Side-chain replacements in a nanobody designed against PurS

The target is the phosphoribosylformylglycinamidine synthase subunit PurS from Pyrodictiaceae.

Target sequence: MQIHKVELVVLYKRSARDPEGETIARELMKMGINAVKSVRVGKIFVFEVEAESREDAITIVRDLAEKVRLFNPIVHEAWVNTSCLE

Starting nanobody, numbered sequentially along the chain: QVQLQESGGGLVQPGGSLRLSCAASGSVSDRNIMGWYRQTPGNQRELVATIDTGGSTNYADSLKGRFTISRENAENTVYLQMNSLKPEDTAIYYCKYEDLRVRSGEPDYWGQGTQVTVSS

Modelled complex:
Amino acid sequence: MQIHKVELVVLYKRSARDPEGETIARELMKMGINAVKSVRVGKIFVFEVEAESREDAITIVRDLAEKVRLFNPIVHEAWVNTSCLE
Amino acid sequence: QVQLQESGGGLVQPGGSLRLSCAASGSVSDRNIMGWYRQTPGNQRELVATIDTGGSTNYADSLKGRFTISRENAENTVYLQMNSLKPEDTAIYYCKYEDLRVRSGEPDYWGQGTQVTVSS
Repeated sequence: MQIHKVELVVLYKRSARDPEGETIARELMKMGINAVKSVRVGKIFVFEVEAESREDAITIVRDLAEKVRLFNPIVHEAWVNTSCLE
Repeated sequence: QVQLQESGGGLVQPGGSLRLSCAASGSVSDRNIMGWYRQTPGNQRELVATIDTGGSTNYADSLKGRFTISRENAENTVYLQMNSLKPEDTAIYYCKYEDLRVRSGEPDYWGQGTQVTVSS
């Protein structure tokens, strides 16, 4: 068994309002930075998971995120990120 | 619902090559991880290689660059190129699909398995 680092990403759904992202996008336009068409803001949970493999650790986090409701599925989307931060 | 279609197994002599394919169809997520596991009788299924939709790969340490996994996202298909095959590579190879998005009740999906036999 080894310790694996797994990331869970949570963002507002594209159909939901993201007030922080909207504010940032508006400020970028005021600064003349028009190439940025939208901004979405969210959070990342970084888990350290004891598991036999990286793939097992990913499955553990995906399943627990669903069961423990680390996000509001009405307004959020979530996924497991396979590229670990160091 | 995701369906997996595997192909490319068979009988090959030591030192030979095979290329496995696994095509996913149905409700395929835009963020997923697919790969192969292999199993011999009386043993646990062991990781061979995985690749996610972003192209990030993982390989079992023991394979030492003999196997290469790749994917074509437009076709939801992954490939395992197996070179320099040895008798110990003889196994049933199973394709696996896992949705990386968090959704209620979505299971992992496994293929039916394809036999790879390496013998002189």

All structures and binding effects described here, however plausible, are computed rather than measured.

The first mutant changes the nanobody's CDR3 by Asp99 to Thr and Ser104 to Val. In the starting design, which is the initial baseline, the Asp99 backbone hydrogen-bonds to target Arg62, and Ser104 to target Glu66. The pair is predicted to destabilize the complex severely. No reliable binding mode emerges. Both new side chains are β-branched and might distort the loop, but their effects cannot be separated.

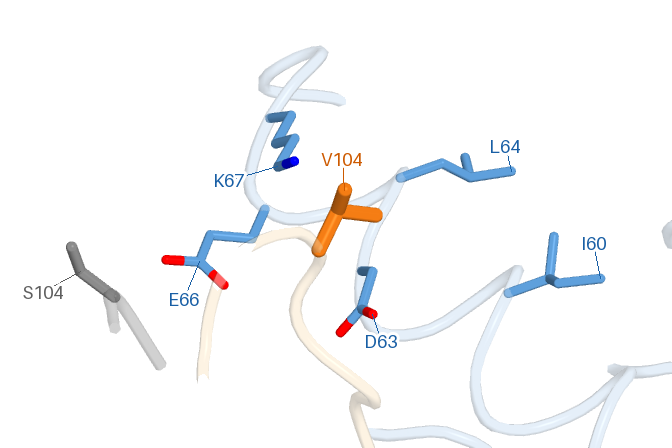
Ser104 to Val, overlaid on the baseline pose near target Asp63, Glu66 and Lys67, with the old side chain gray, the new one orange and target residues blue. Throughout, dashed lines are the polar contacts of just the one model drawn; a bond that most other predictions lack is treated as absent in the text.

The next mutant combines Ile33 to Thr in CDR1 with Asp108 to Glu in CDR3. Ile33 grazes target Thr82, while Asp108 forms a salt bridge with target Arg62. The ranking is essentially unchanged, and the baseline stays. Thr33 remains marginal and Glu108 keeps the bridge, suggesting that either acid can reach the flexible arginine. A few neighboring contacts shift without net benefit.

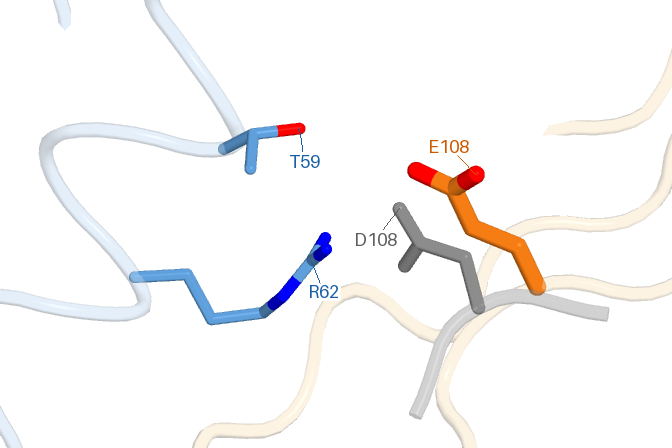
Asp108 to Glu, with target Thr59 and Arg62.

Leu100 to Met and Val102 to Glu alter the middle of CDR3. These residues pair their backbones with a target strand, at Val80 and Ala78 respectively. Leu100 also rests against target Thr82, and Val102 sits among target Ala65, Glu66, Phe71 and Ala78. The result is a large predicted loss, with no dependable placement of the nanobody. A carboxylate in this mostly nonpolar site, close to Glu66, is a likely cause, although Met100 may contribute.

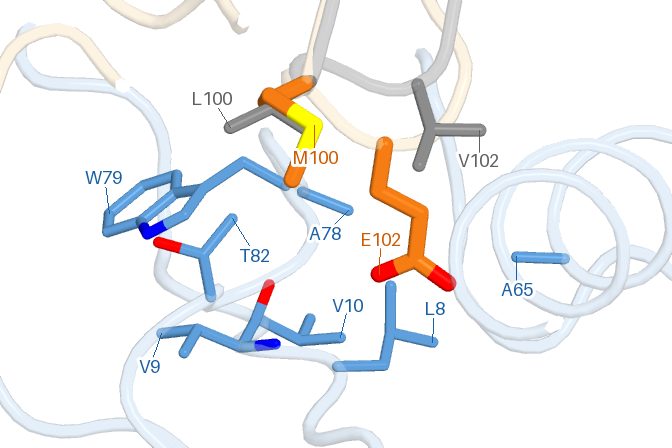
Val102 to Glu and Leu100 to Met, overlaid on the baseline pose near target Leu8, Ala65, Ala78 and Thr82.

Another CDR3 mutant pairs Asp99 to His with Arg101 to Ile. Asp99 makes the backbone bond to target Arg62, and Arg101 forms a salt bridge with target Glu77 while lying against Trp79. This mutant ranks lower, and its pose is uncertain. Since Asp99 contacts the target through its backbone, any effect of replacing it may be indirect, through loop shape. Isoleucine might also cover Trp79 poorly.

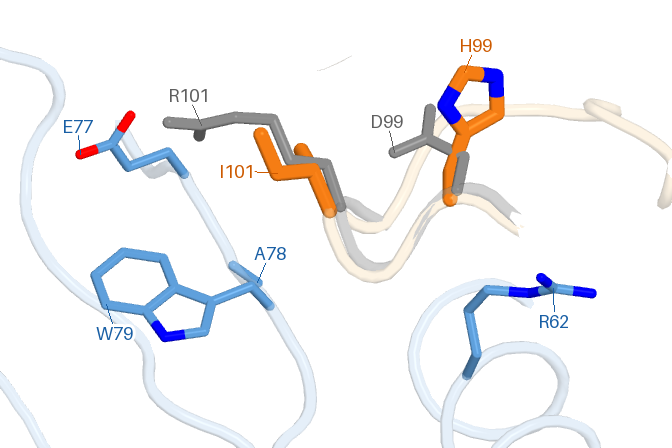
Arg101 to Ile and Asp99 to His, with target Arg62, Glu77 and Trp79.

Ser56 to Gly in CDR2 is tested with Asp108 to Phe. Ser56 only brushes target Arg54, Thr82 and Ser83, whereas Asp108 supplies its salt bridge to Arg62. The mutant is level with the baseline by the score and is not retained. Neither new residue contacts the target consistently, and the hydrogen bonds from nanobody Glu98 and Ser104 disappear. The Asp108 bridge seems dispensable, perhaps because Glu98 also pairs with Arg62.

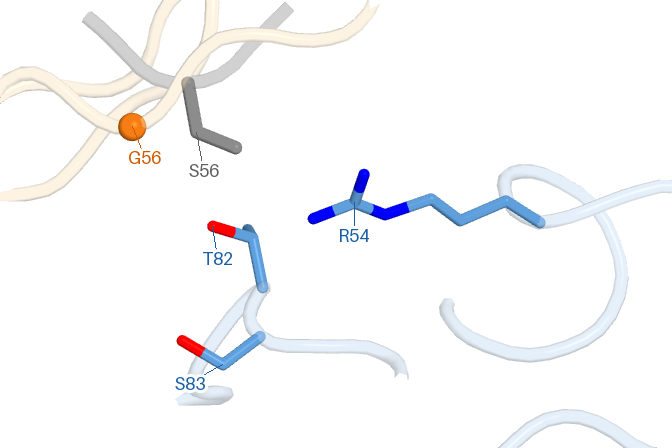
Ser56 to Gly, with target Arg54, Thr82 and Ser83.

Arg31 to Pro in CDR1 accompanies Leu100 to Ala. Arg31 leans on target Trp79, and Leu100 lies along the target strand at Val80 and against Thr82. The mutant ranks far lower and has no credible docked structure. Proline restricts the backbone and alanine removes most of a nonpolar side chain, so either could undermine this part of the interface.

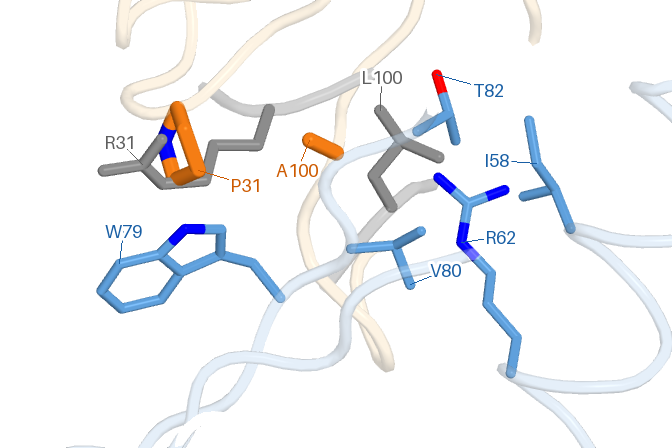
Leu100 to Ala and Arg31 to Pro, with target Trp79, Val80 and Thr82.

Arg31 to Phe is then combined with Thr57 to Gln in CDR2. The arginine contacts target Trp79, while the threonine has only a glancing contact with target Arg54. By the score, this mutant is markedly inferior, and its position on the target is unresolved. Phenylalanine could in principle stack with tryptophan, but a second large loss involving Arg31 hints that the arginine matters. Gln57 cannot be excluded.

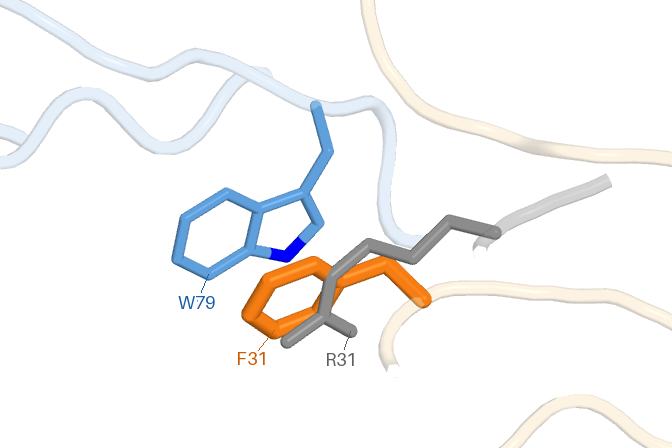
Arg31 to Phe, with target Trp79.

Ser56 to Trp and Thr57 to Tyr place aromatic residues side by side in CDR2. Both original residues skim target Arg54, and Ser56 also approaches Thr82 and Ser83. A predicted loss follows, without a trustworthy pose. The rings may be too bulky for this edge of the interface, or may disturb the CDR2 turn.

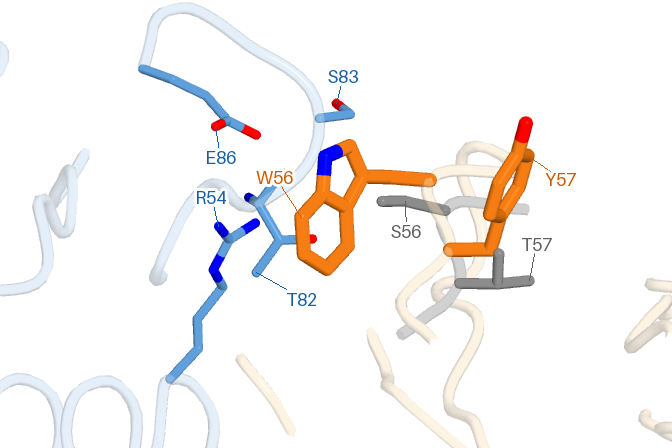
Ser56 to Trp and Thr57 to Tyr, with target Arg54, Thr82, Ser83 and Glu86.

Ser104 to Asn and Asp108 to Val replace the nanobody's polar partners for target Glu66 and Arg62, respectively. The ranking hardly moves, so the baseline stands. Asn104 just reaches Glu66 and Val108 makes no lasting contact, while nanobody Pro107 settles against Arg62. Neither original polar interaction appears essential.

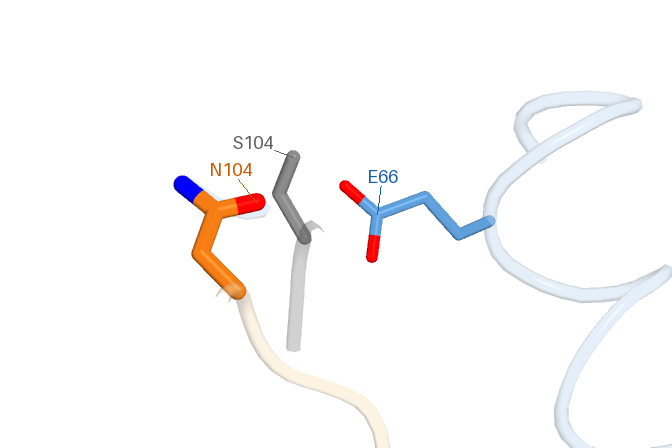
Ser104 to Asn, with target Glu66.

The following mutant carries Thr50 to Gln in CDR2 and Arg101 to Tyr. Thr50 hydrogen-bonds to target Glu55, and Arg101 engages target Glu77 and Trp79. Predicted stability is about the same, and neither replacement is kept. Gln50 is left with a faint contact to Glu55, while Tyr101 preserves the packing against Trp79 without the salt bridge. A ring may therefore be an adequate substitute for the charge at position 101.

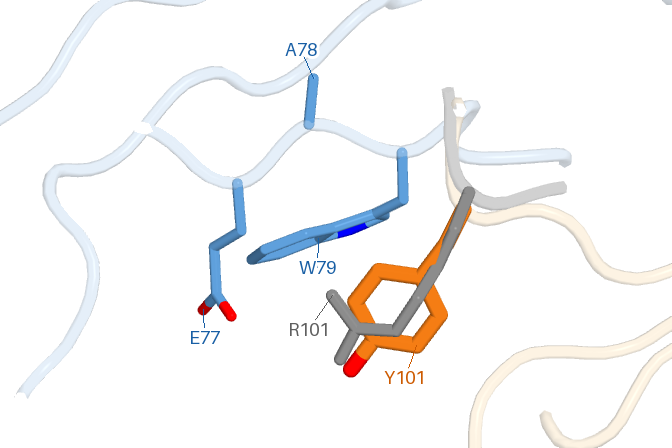
Arg101 to Tyr, with target Glu77, Ala78 and Trp79.

Glu98 to Tyr and Arg101 to Trp together replace charged CDR3 residues. Glu98 hydrogen-bonds to target Thr59 and forms a salt bridge with Arg62, while Arg101 bridges to target Glu77 beside Trp79. The combination is predicted to stabilize the complex and becomes the baseline. Trp101 lies against both Glu77 and Trp79, Tyr98 lightly touches the target helix from Glu55 to Arg62, and nanobody Leu100 gains packing with Val80. Broader coverage of the strand plausibly outweighs the lost salt bridges, though the credit belongs to the pair.

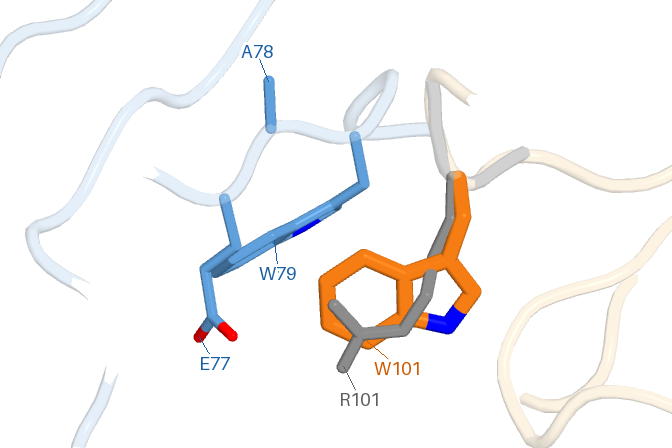
Arg101 to Trp, with target Glu77, Ala78 and Trp79.

On this background, Val102 to Phe is paired with Pro107 to Thr. Val102 occupies the site by target Ala65 and Phe71, and Pro107, later in CDR3, has no persistent target contact. There is no appreciable predicted change, and the baseline is kept. Phe102 retains the backbone bond to Ala78 and extends to target Leu8, Ile58, Val61 and Val80, while Thr107 meets Arg62. However, nanobody Thr50 and Asp52 lose their hydrogen bonds to Glu55 and Thr82, even as new salt bridges form nearby. The site evidently accepts a larger nonpolar group, but rearrangement may offset the extra packing.

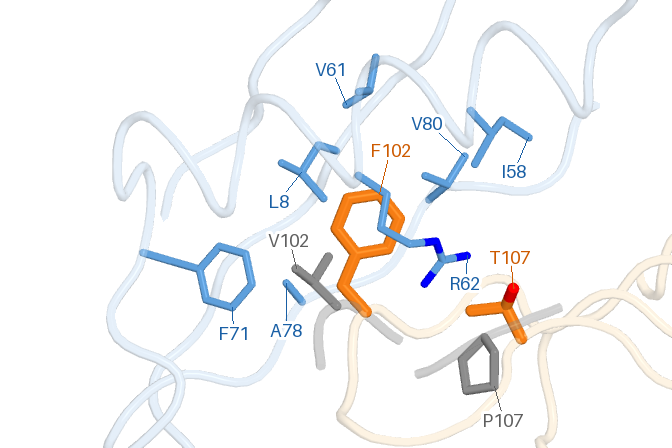
Val102 to Phe and Pro107 to Thr, with target Leu8, Ile58, Arg62, Phe71 and Val80.

Val102 to Gln is next tested with Ser104 to Asn. The valine lies between the target's helix and strand, and the serine bonds to target Glu66. The mutant is predicted to be strongly destabilized, and no convincing complex is obtained. Because Asn104 was tolerated earlier, Gln102 is the likelier cause. Together with the glutamate result, this suggests that the site disfavors polar side chains even when they are uncharged.

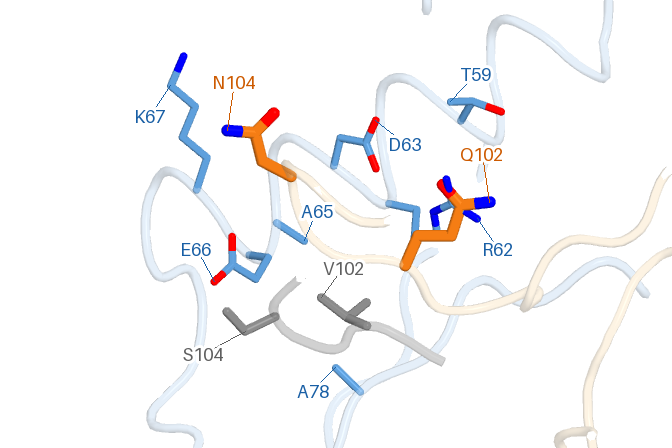
Val102 to Gln and Ser104 to Asn, overlaid on the baseline pose near target Arg62, Ala65, Glu66 and Ala78.

Tyr98 to Glu, a reversion, is combined with Ser104 to Gly. Tyr98 loosely contacts the target helix around Ile58, and Ser104 bonds to target Glu66. This mutant is inferior by the score. Glu98 recovers its interactions with Thr59 and Arg62, and Gly104 bonds to Glu66 through its backbone, but nanobody Leu100 no longer packs with Val80. The acid may pay a desolvation cost near Ile58, or glycine may loosen the loop.

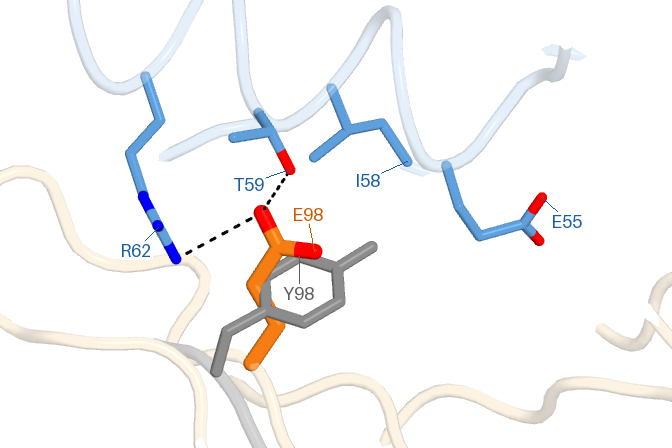
Tyr98 to Glu, with target Glu55, Ile58, Thr59 and Arg62.

Ile33 to Asn and Thr50 to Asn modify CDR1 and CDR2. Ile33 lies at the fringe of target Ile58 and Thr82, and Thr50 bonds to target Glu55. A steep predicted loss results, and the binding mode is undefined. Both positions tolerated other polar residues earlier, so the lost contacts do not readily explain this result.

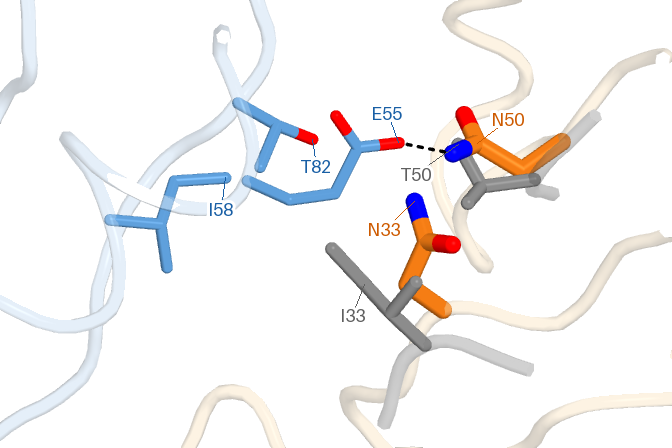
Thr50 to Asn and Ile33 to Asn, with target Glu55, Ile58 and Thr82.

Ile33 to Leu and Tyr98 to Ser act on residues that both make light contact around target Ile58. The mutant ranks alongside the baseline and is set aside. Leu33 remains peripheral and Ser98 only skims Arg62. Nanobody Trp101 gains contact with Ala78, while Leu100 loses its packing with Val80. The tyrosine ring itself appears unnecessary at position 98.

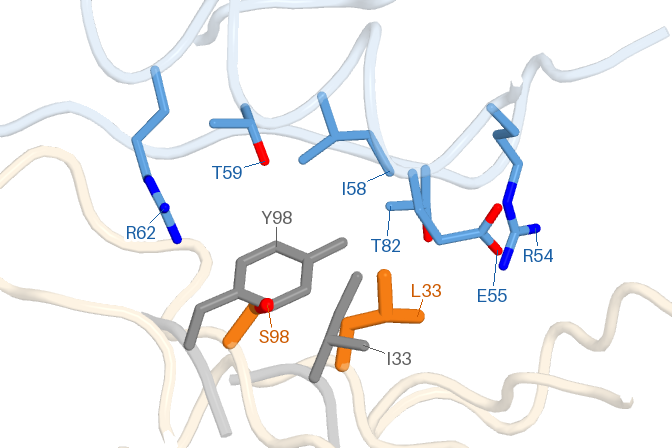
Ile33 to Leu and Tyr98 to Ser, with target Glu55, Ile58 and Arg62.

Tyr98 to Leu is combined with Ser104 to Ala, again replacing the loose contact with the target helix and the hydrogen bond to target Glu66. The outcome is a predicted gain, and both replacements enter the baseline. Leu98 fits against Ile58 and Ala104 against Glu66. In addition, nanobody Val102 reaches Arg62, and Asp52 forms a salt bridge with Arg54. Leucine probably complements Ile58 better than the side chains tried before, although its contribution is not isolated from that of alanine.

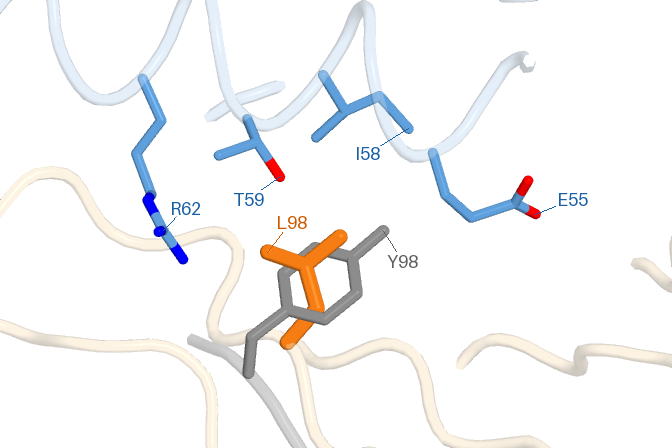
Tyr98 to Leu, with target Glu55, Ile58, Thr59 and Arg62.

Ser56 to Asn is paired with Pro107 to Thr. Ser56 is in slight contact with target Arg54, and Pro107 has no regular partner. The mutant ranks higher and is adopted. Thr107 hydrogen-bonds to target Arg62, and Asn56 brushes Arg54, Thr82 and Cys84, although the Asp52 salt bridge is lost. The new hydrogen bond is a plausible source of the gain, but Thr107 brought no net improvement alongside Phe102, so its value may depend on context.

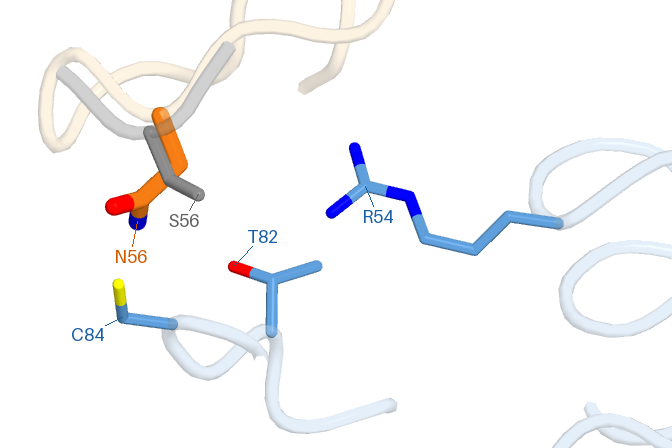
Ser56 to Asn, with target Arg54, Thr82 and Cys84.

This last mutant is the best overall. It carries Asn56, Leu98, Trp101, Ala104 and Thr107 and ranks far higher than the starting nanobody, although its modelled interface is only moderately certain.

Final sequence: QVQLQESGGGLVQPGGSLRLSCAASGSVSDRNIMGWYRQTPGNQRELVATIDTGGNTNYADSLKGRFTISRENAENTVYLQMNSLKPEDTAIYYCKYLDLWVRAGETDYWGQGTQVTVSS

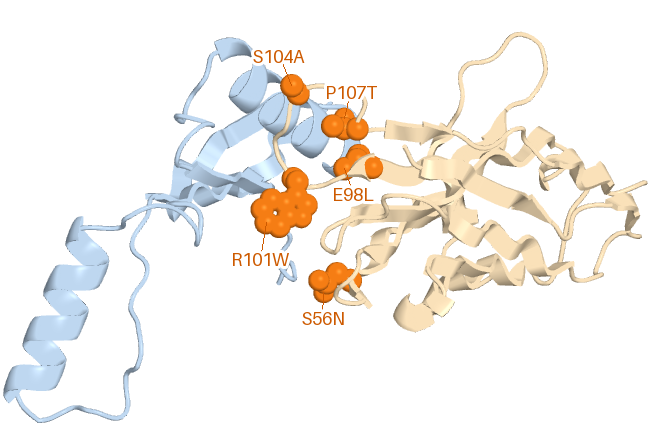
The whole final complex, with the target pale blue, the nanobody pale orange and the side chains that differ from the start as orange spheres.

For this target, the predictions favor a CDR3 that pairs its backbone with the strand at target Ala78 and Val80 and presents nonpolar side chains around that pairing. Nanobody position 102 needs a hydrophobic residue, valine or phenylalanine, for the site by target Ala65 and Phe71. Leucine suits position 100, tryptophan at 101 covers target Glu77 and Trp79, and leucine at 98 with alanine at 104 suits the helix face. Polar contacts complete the interface: nanobody Thr50 and Asn58 with target Glu55, Asp52 with Thr82, and Thr107, Asp108 and the Asp99 backbone with Arg62. Salt bridges, where tested, appear replaceable.

The predictions argue against polar residues at nanobody position 102, paired bulky aromatics at 56 and 57, and paired asparagines at 33 and 50. They also favor leaving Arg31, Asp99 and Leu100 in place, since every mutant altering them ranks lower, though always in the company of a second replacement.